Interviewer: The target is the DNA mimic protein DMP19 C-terminal domain-containing protein from Planctomycetota.

Its sequence: MNHADVMNSCDTKADRVGMANLTQAEQVIVMVSRANFEIELGGLSAFFYNSAGNYAVETVAALEAIGAENAAGVLRTAIARFPGGSVPTDREQRYAGWMSVSGSFGPLDQEYYRNEPDVFSRLCAFIDAHAAELWEHAEEV

The starting minibinder: ERVEAVVGPPNEPTRFTMEELEELIAAVEARYARSPSPRLLRIIMRLQYLLRVMKREPDIVAVDIQLREDGRLFAVYVRRPR

The two are predicted to dock like this:
Amino acid sequence: MNHADVMNSCDTKADRVGMANLTQAEQVIVMVSRANFEIELGGLSAFFYNSAGNYAVETVAALEAIGAENAAGVLRTAIARFPGGSVPTDREQRYAGWMSVSGSFGPLDQEYYRNEPDVFSRLCAFIDAHAAELWEHAEEV
Amino acid sequence: ERVEAVVGPPNEPTRFTMEELEELIAAVEARYARSPSPRLLRIIMRLQYLLRVMKREPDIVAVDIQLREDGRLFAVYVRRPR
């Protein structure tokens, strides 16, 4: 199984049909991969600012689903810093909360970076464990 | 060579349009084909992710990419003014 191709395919499918129309396994793959890429490339601040942050709360559950408990804990802690402990799905509503916290993520970013290789490995294992389901629901991009 | 922006020494941010990012990906893929490594694969995956975001969000006109001292790529989307 080529893990990169599966991640890319699921990500493209989400854009084409919408997150809600993916299987649960596909949703986990998309949310974890988007979070991993956004945080690696721009930190938690970028994750919450950009469209991947629309699913911030669900992404915690997705990290837990692949067994990435330390990374899930980092994200949960970051979410708790938002006003009211809430990260709105709507980017415009989220922006005000983001402005209030965006400068404070440095130590959490470093902790996520330490866990990122483990998250990637667990995501690959999750893809392998769900291979039959993923092939049956795969759509070309 | 633009490929050094992501595989060479740590640097200052370099700006890539979508077409330039596509060319960068192709160049890194060519290097990977000649000398596969986990590092090059991870760079390719990150660049492919950036390209998908640029296609998803048409207000993004470029991406600034920097290879930092710790070996991580740092990226900032350049968006059209409102």

Designer: Every structure and outcome here is a computed prediction, untested by experiment.

Interviewer: Does Y49Q in the binder favour binding or disfavour it?

Designer: Disfavours it, in the prediction. Y49, on helix 3, lies against the target's R34, F37 and E38 and hydrogen-bonds to E38. Glutamine keeps only the F37 contact, so it is probably too small to replace the ring and its hydroxyl.

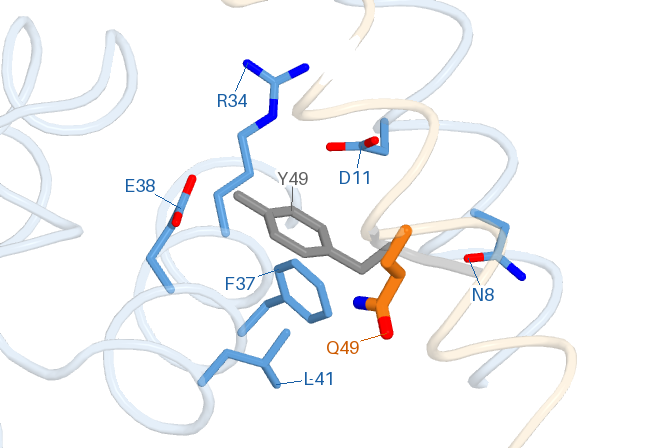
Y49Q beside target R34, F37 and E38, with the old side chain gray, the new one orange and target residues blue. The close-ups each come from a single predicted structure, whose polar contacts are dashed; the text goes by what most predictions agree on, which may be fewer bonds.

Interviewer: How would you categorise E57H+R72Y for affinity?

Designer: As sharply reducing predicted affinity. Loop residue 57 loses its hydrogen bond to target S51 and salt bridge to R91. On strand 3, tyrosine 72 still touches target E40, but gives up arginine's salt bridge there and its contact with Y113. Either mutation could be responsible.

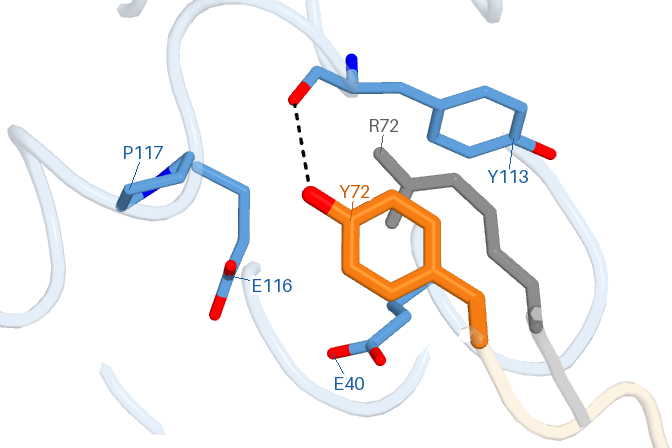
R72Y with target E40, Y113 and E116.

Interviewer: Predict the consequence of L50F+R56K for target engagement.

Designer: Probably much weaker engagement. Both sit on helix 3. Phenylalanine meets target L41 as leucine does, adding bulk but no new partner. R56 bridges to target D11 and D15, whereas lysine pairs only with D15, perhaps because it lacks arginine's broad charged head.

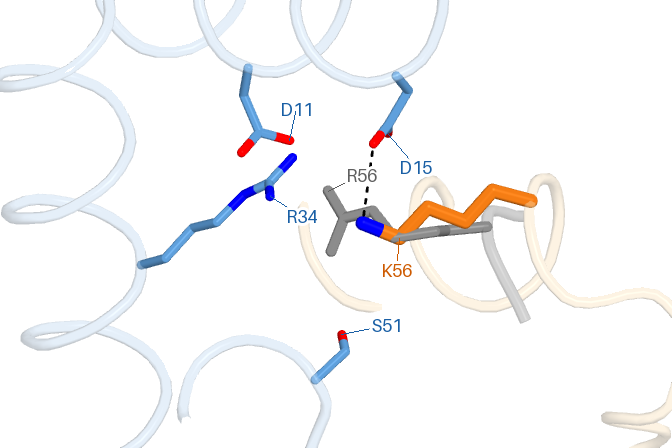
R56K with target D11, D15 and R34.

Interviewer: Does Y49R strengthen or weaken the complex?

Designer: Weakens it, as modelled. Arginine touches target F37 and hydrogen-bonds to the S33 backbone, but loses tyrosine's contacts with R34 and E38. As with glutamine, a flexible polar chain seems a poor substitute for the ring.

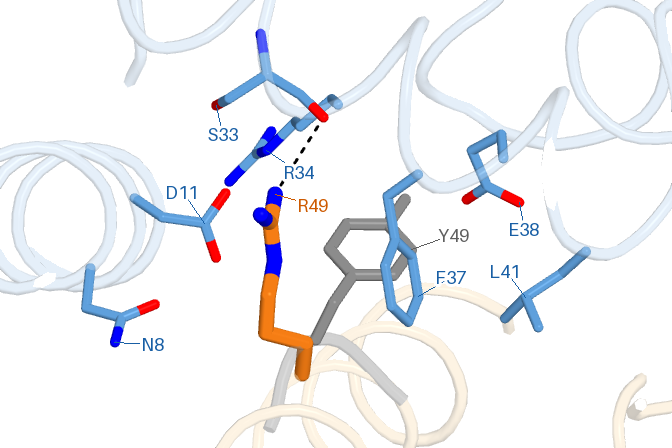
Y49R with target S33, R34, F37 and E38.

Interviewer: How does R42K+M45E stack up against the reference, still our starting design?

Designer: Ahead on predicted binding, so it becomes the reference. On helix 3, position 42 loses its salt bridge to target E116 and its contact with F120. M45 rests against target A4, M7, F37 and F120, while glutamate only grazes A4 and F37. Binder Q48 also loses its hydrogen bond to target N8. These losses don't explain the gain.

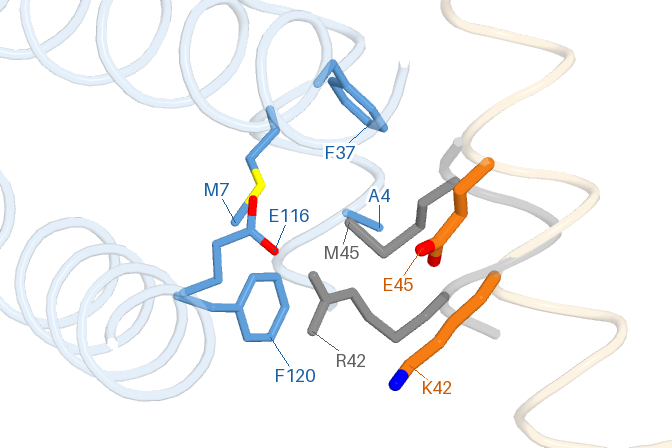
R42K+M45E with target A4, M7, F37, E116 and F120.

Interviewer: Is binding favoured or disfavoured by F74K+R82E?

Designer: Neither, the prediction suggests. On strand 3, F74 sits against target G42, while lysine here just brushes L41. At the binder's end, glutamate forfeits R82's salt bridge to target E92 but removes a positive charge near target R91, which may compensate. The reference stays.

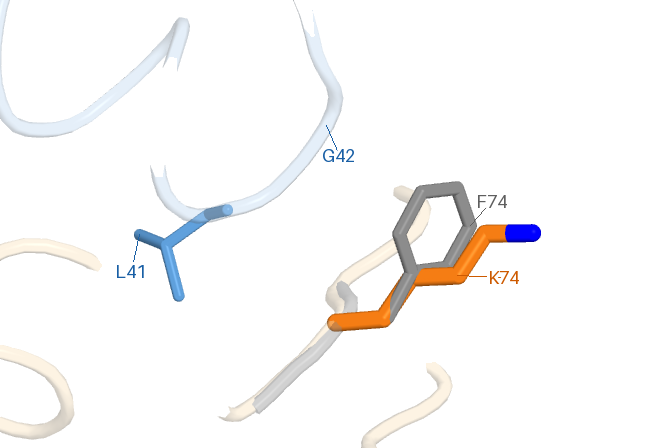
F74K with target L41 and G42.

Interviewer: Is R52Y+R56K affinity-enhancing, affinity-reducing or neutral?

Designer: Strongly affinity-reducing, by prediction. In the reference, helix 3's R52 hydrogen-bonds to target N8 and pairs with D11, while R56 pairs with target D11 and D15. This candidate cannot be placed reliably on the target, so disruption of that charge network is only an inference.

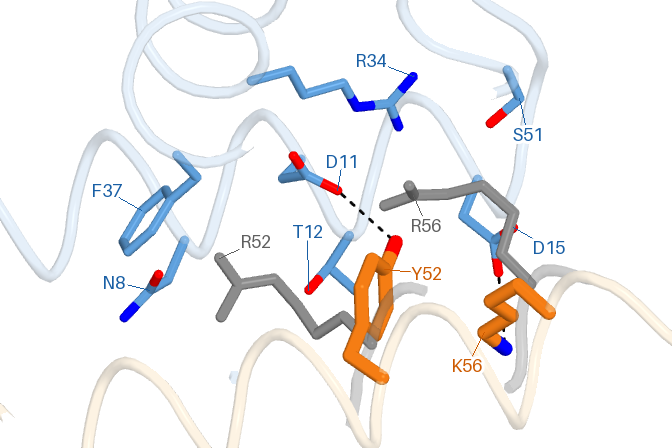
R52Y+R56K with target N8, D11 and D15.

Interviewer: What should R56Q+F74Q do to engagement?

Designer: No change is expected. Glutamine 56 replaces the salt bridges with a hydrogen bond to target D11 and still touches D15, suggesting a neutral polar group can serve here. Glutamine 74 leaves target G42 and only skims L41. Neither mutation is kept.

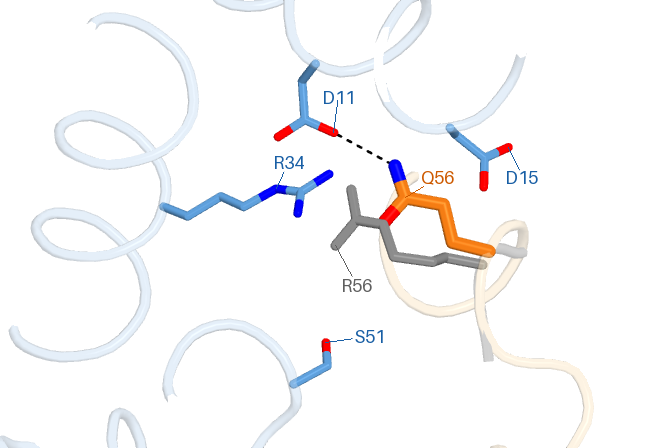
R56Q with target D11, D15 and R34.

Interviewer: Is the complex stronger or weaker with K42R+F74R?

Designer: Neither, as computed. Like lysine, the restored arginine 42 finds no lasting partner. Arginine 74 hardly reaches target L41, and binder R72 loses its salt bridge to target E40 with no evident net cost. The reference holds.

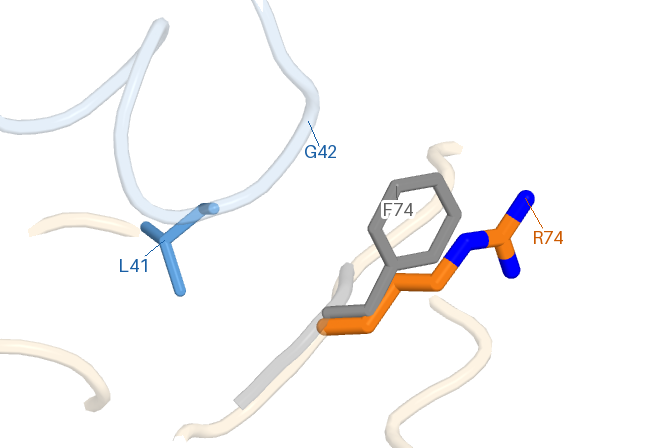
F74R with target L41 and G42.

Interviewer: Where does L50S+R82V stand against the reference?

Designer: Roughly level in predicted binding, and it isn't adopted. Serine retains little of leucine's contact with target L41, and valine loses the salt bridge to E92. Meanwhile, binder E45 settles against target F37 and binder E57 engages target S51 more fully, possibly offsetting those losses.

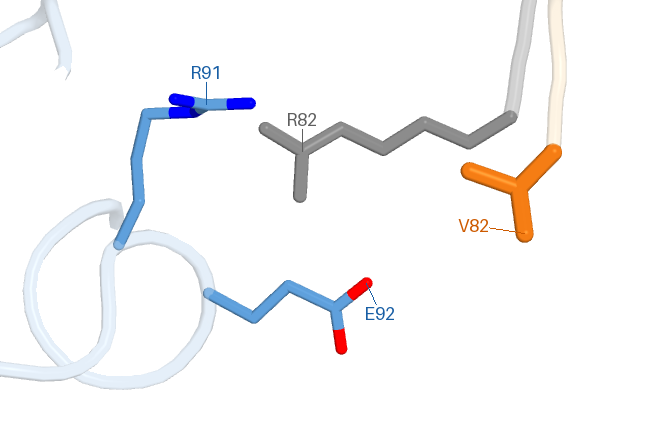
R82V with target R91 and E92.

Interviewer: Does E57N+R72H favour binding or disfavour it?

Designer: Neither, it seems from the prediction, so the reference stands. Asparagine loses the salt bridge to target R91 but touches N50 and hydrogen-bonds to the S51 backbone. Histidine 72 makes only glancing contact with target E40. Elsewhere, binder Y77 gains contact with target A46, and binder R79 with target Y49. The lost salt bridges appear replaceable in this setting.

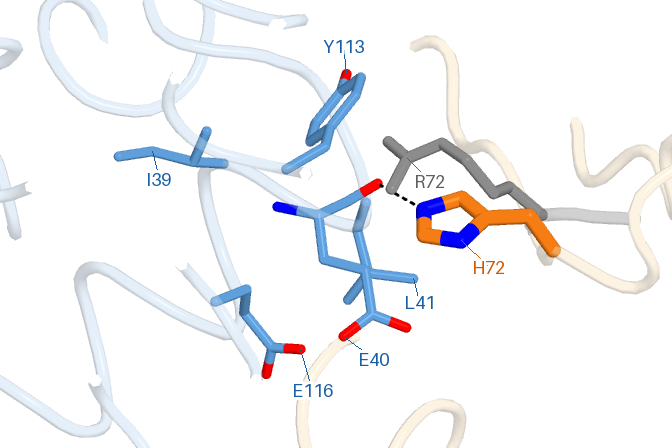
R72H with target E40, Y113 and E116.

Interviewer: Categorise Y49H+E57G by its effect on affinity.

Designer: A large predicted reduction. No dependable bound arrangement emerges, so the new contacts are unknown. Histidine may fall short of tyrosine's reach to target E38, and glycine has no side chain to offer target S51 or R91. Their shares can't be separated.

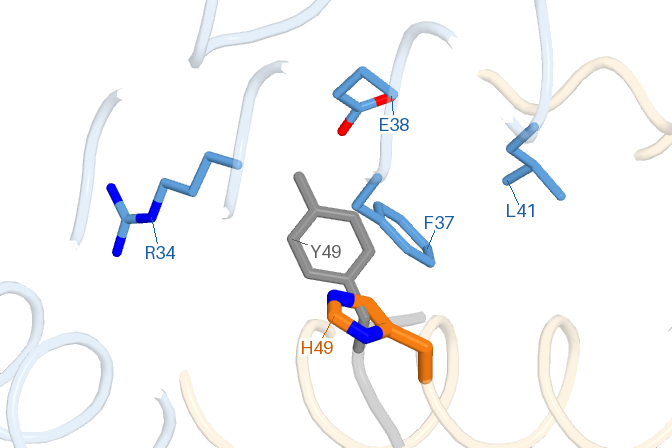
Y49H with target R34, F37, E38 and L41.

Interviewer: What do you predict for engagement with F74K alone?

Designer: Probably stronger engagement, and this becomes the reference. In place of the ring's contact with target G42, lysine now hydrogen-bonds to the target's E40 backbone and Y113. Binder E57 also gains contacts with target N50 and S51, although binder R72 loses its bridge to E40. This spot may suit a polar donor. Those lysine bonds are absent in F74K+R82E, where R82E apparently cancels the benefit.

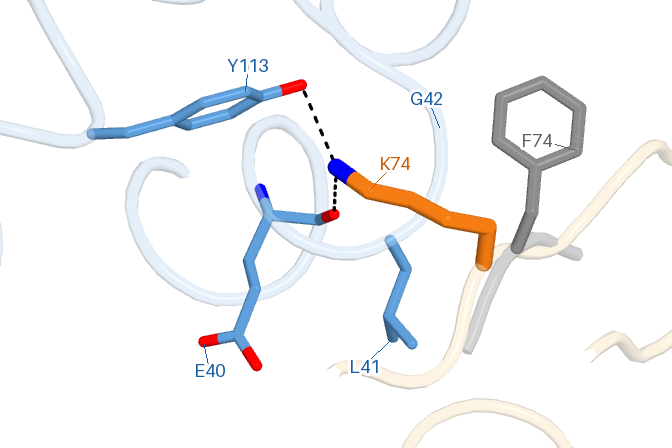
F74K with target E40, L41, G42 and Y113.

Interviewer: Does L50W+A75S strengthen or weaken the complex?

Designer: Weakens it greatly in the prediction, leaving the binder's placement uncertain. In the reference, L50 and strand 3's A75 both nestle against target L41, and A75 forms a backbone hydrogen bond with it. Tryptophan may crowd that spot, or serine may suit its hydrophobic surroundings poorly.

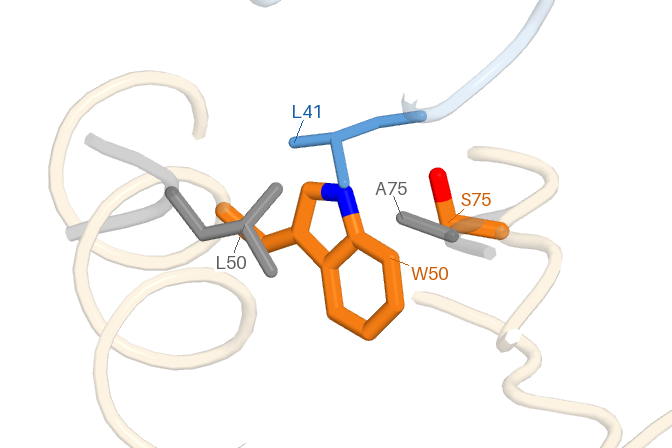
L50W+A75S with target L41.

Interviewer: How does K74W compare with the reference?

Designer: Behind it on modelled binding. Tryptophan lies across target L41 and G42 but sacrifices the hydrogen bonds to E40 and Y113. As with phenylalanine, an aromatic ring seems less suitable here than lysine.

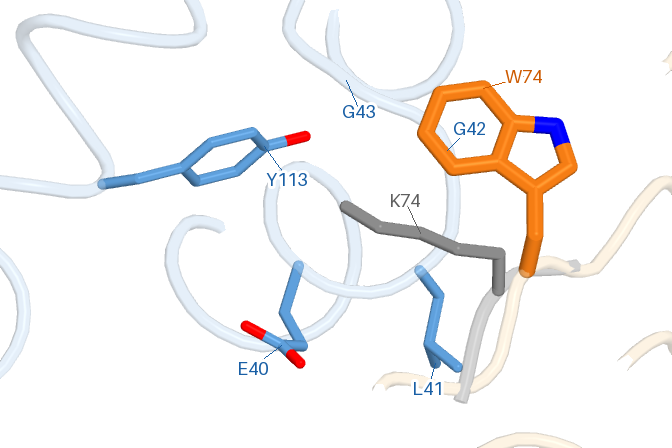
K74W with target E40, L41, G42 and Y113.

Interviewer: Does K74Q favour binding or disfavour it?

Designer: Neither, as predicted, so lysine stays. Glutamine loses the same hydrogen bonds and scarcely meets target L41. Those bonds alone therefore can't explain lysine's advantage over the rings; being polar and flexible may matter too.

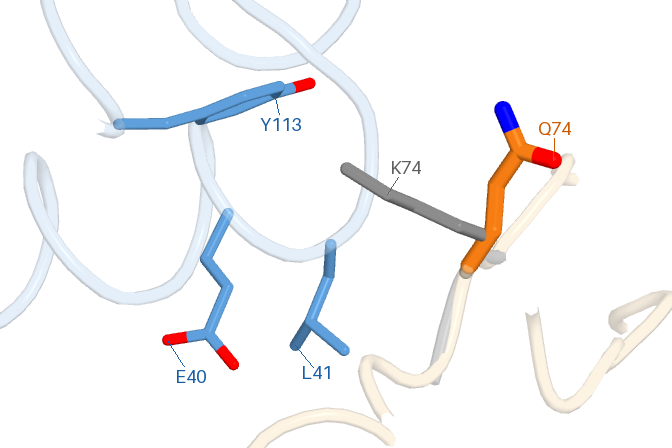
K74Q with target E40, L41 and Y113.

Interviewer: Which design comes out best overall?

Designer: The one carrying R42K+M45E+F74K. It is predicted to bind far better than the start, with a confidently modelled interface.

Its sequence: ERVEAVVGPPNEPTRFTMEELEELIAAVEARYARSPSPRLLKIIERLQYLLRVMKREPDIVAVDIQLREDGRLKAVYVRRPR

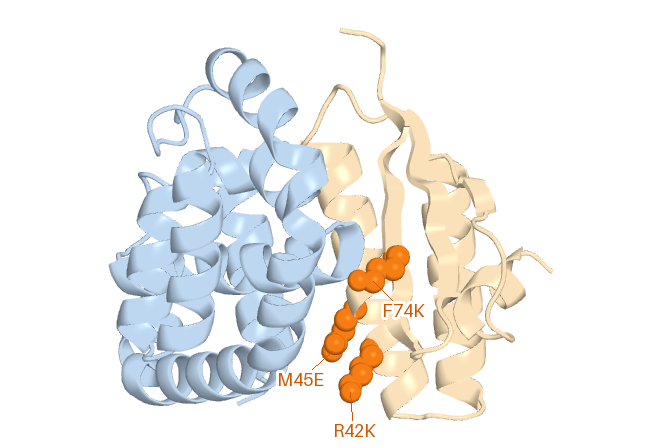
The final complex, with the target pale blue, the binder pale orange and the side chains changed by R42K+M45E+F74K as orange spheres.

Interviewer: What does this target want from a binder?

Designer: On helix 3, the predictions favour tyrosine at 49 against target R34, F37 and E38, and arginines at 52 and 56 facing the acidic patch of target D11 and D15. Glutamine at 56 is tolerated alongside F74Q. Binder R46, never varied, pairs with target E40 and joins L50 and A75 around target L41.

They also favour glutamate or asparagine at 57 to reach target S51, lysine or glutamine at 74, and K42 together with E45. They disfavour glutamine or arginine at 49 and aromatic rings at 74. Bulky rings at 50, tyrosine at 52 or 72, lysine at 56, histidine at 49 or 57, glycine at 57 and serine at 75 all look risky, though that evidence comes only from paired mutations.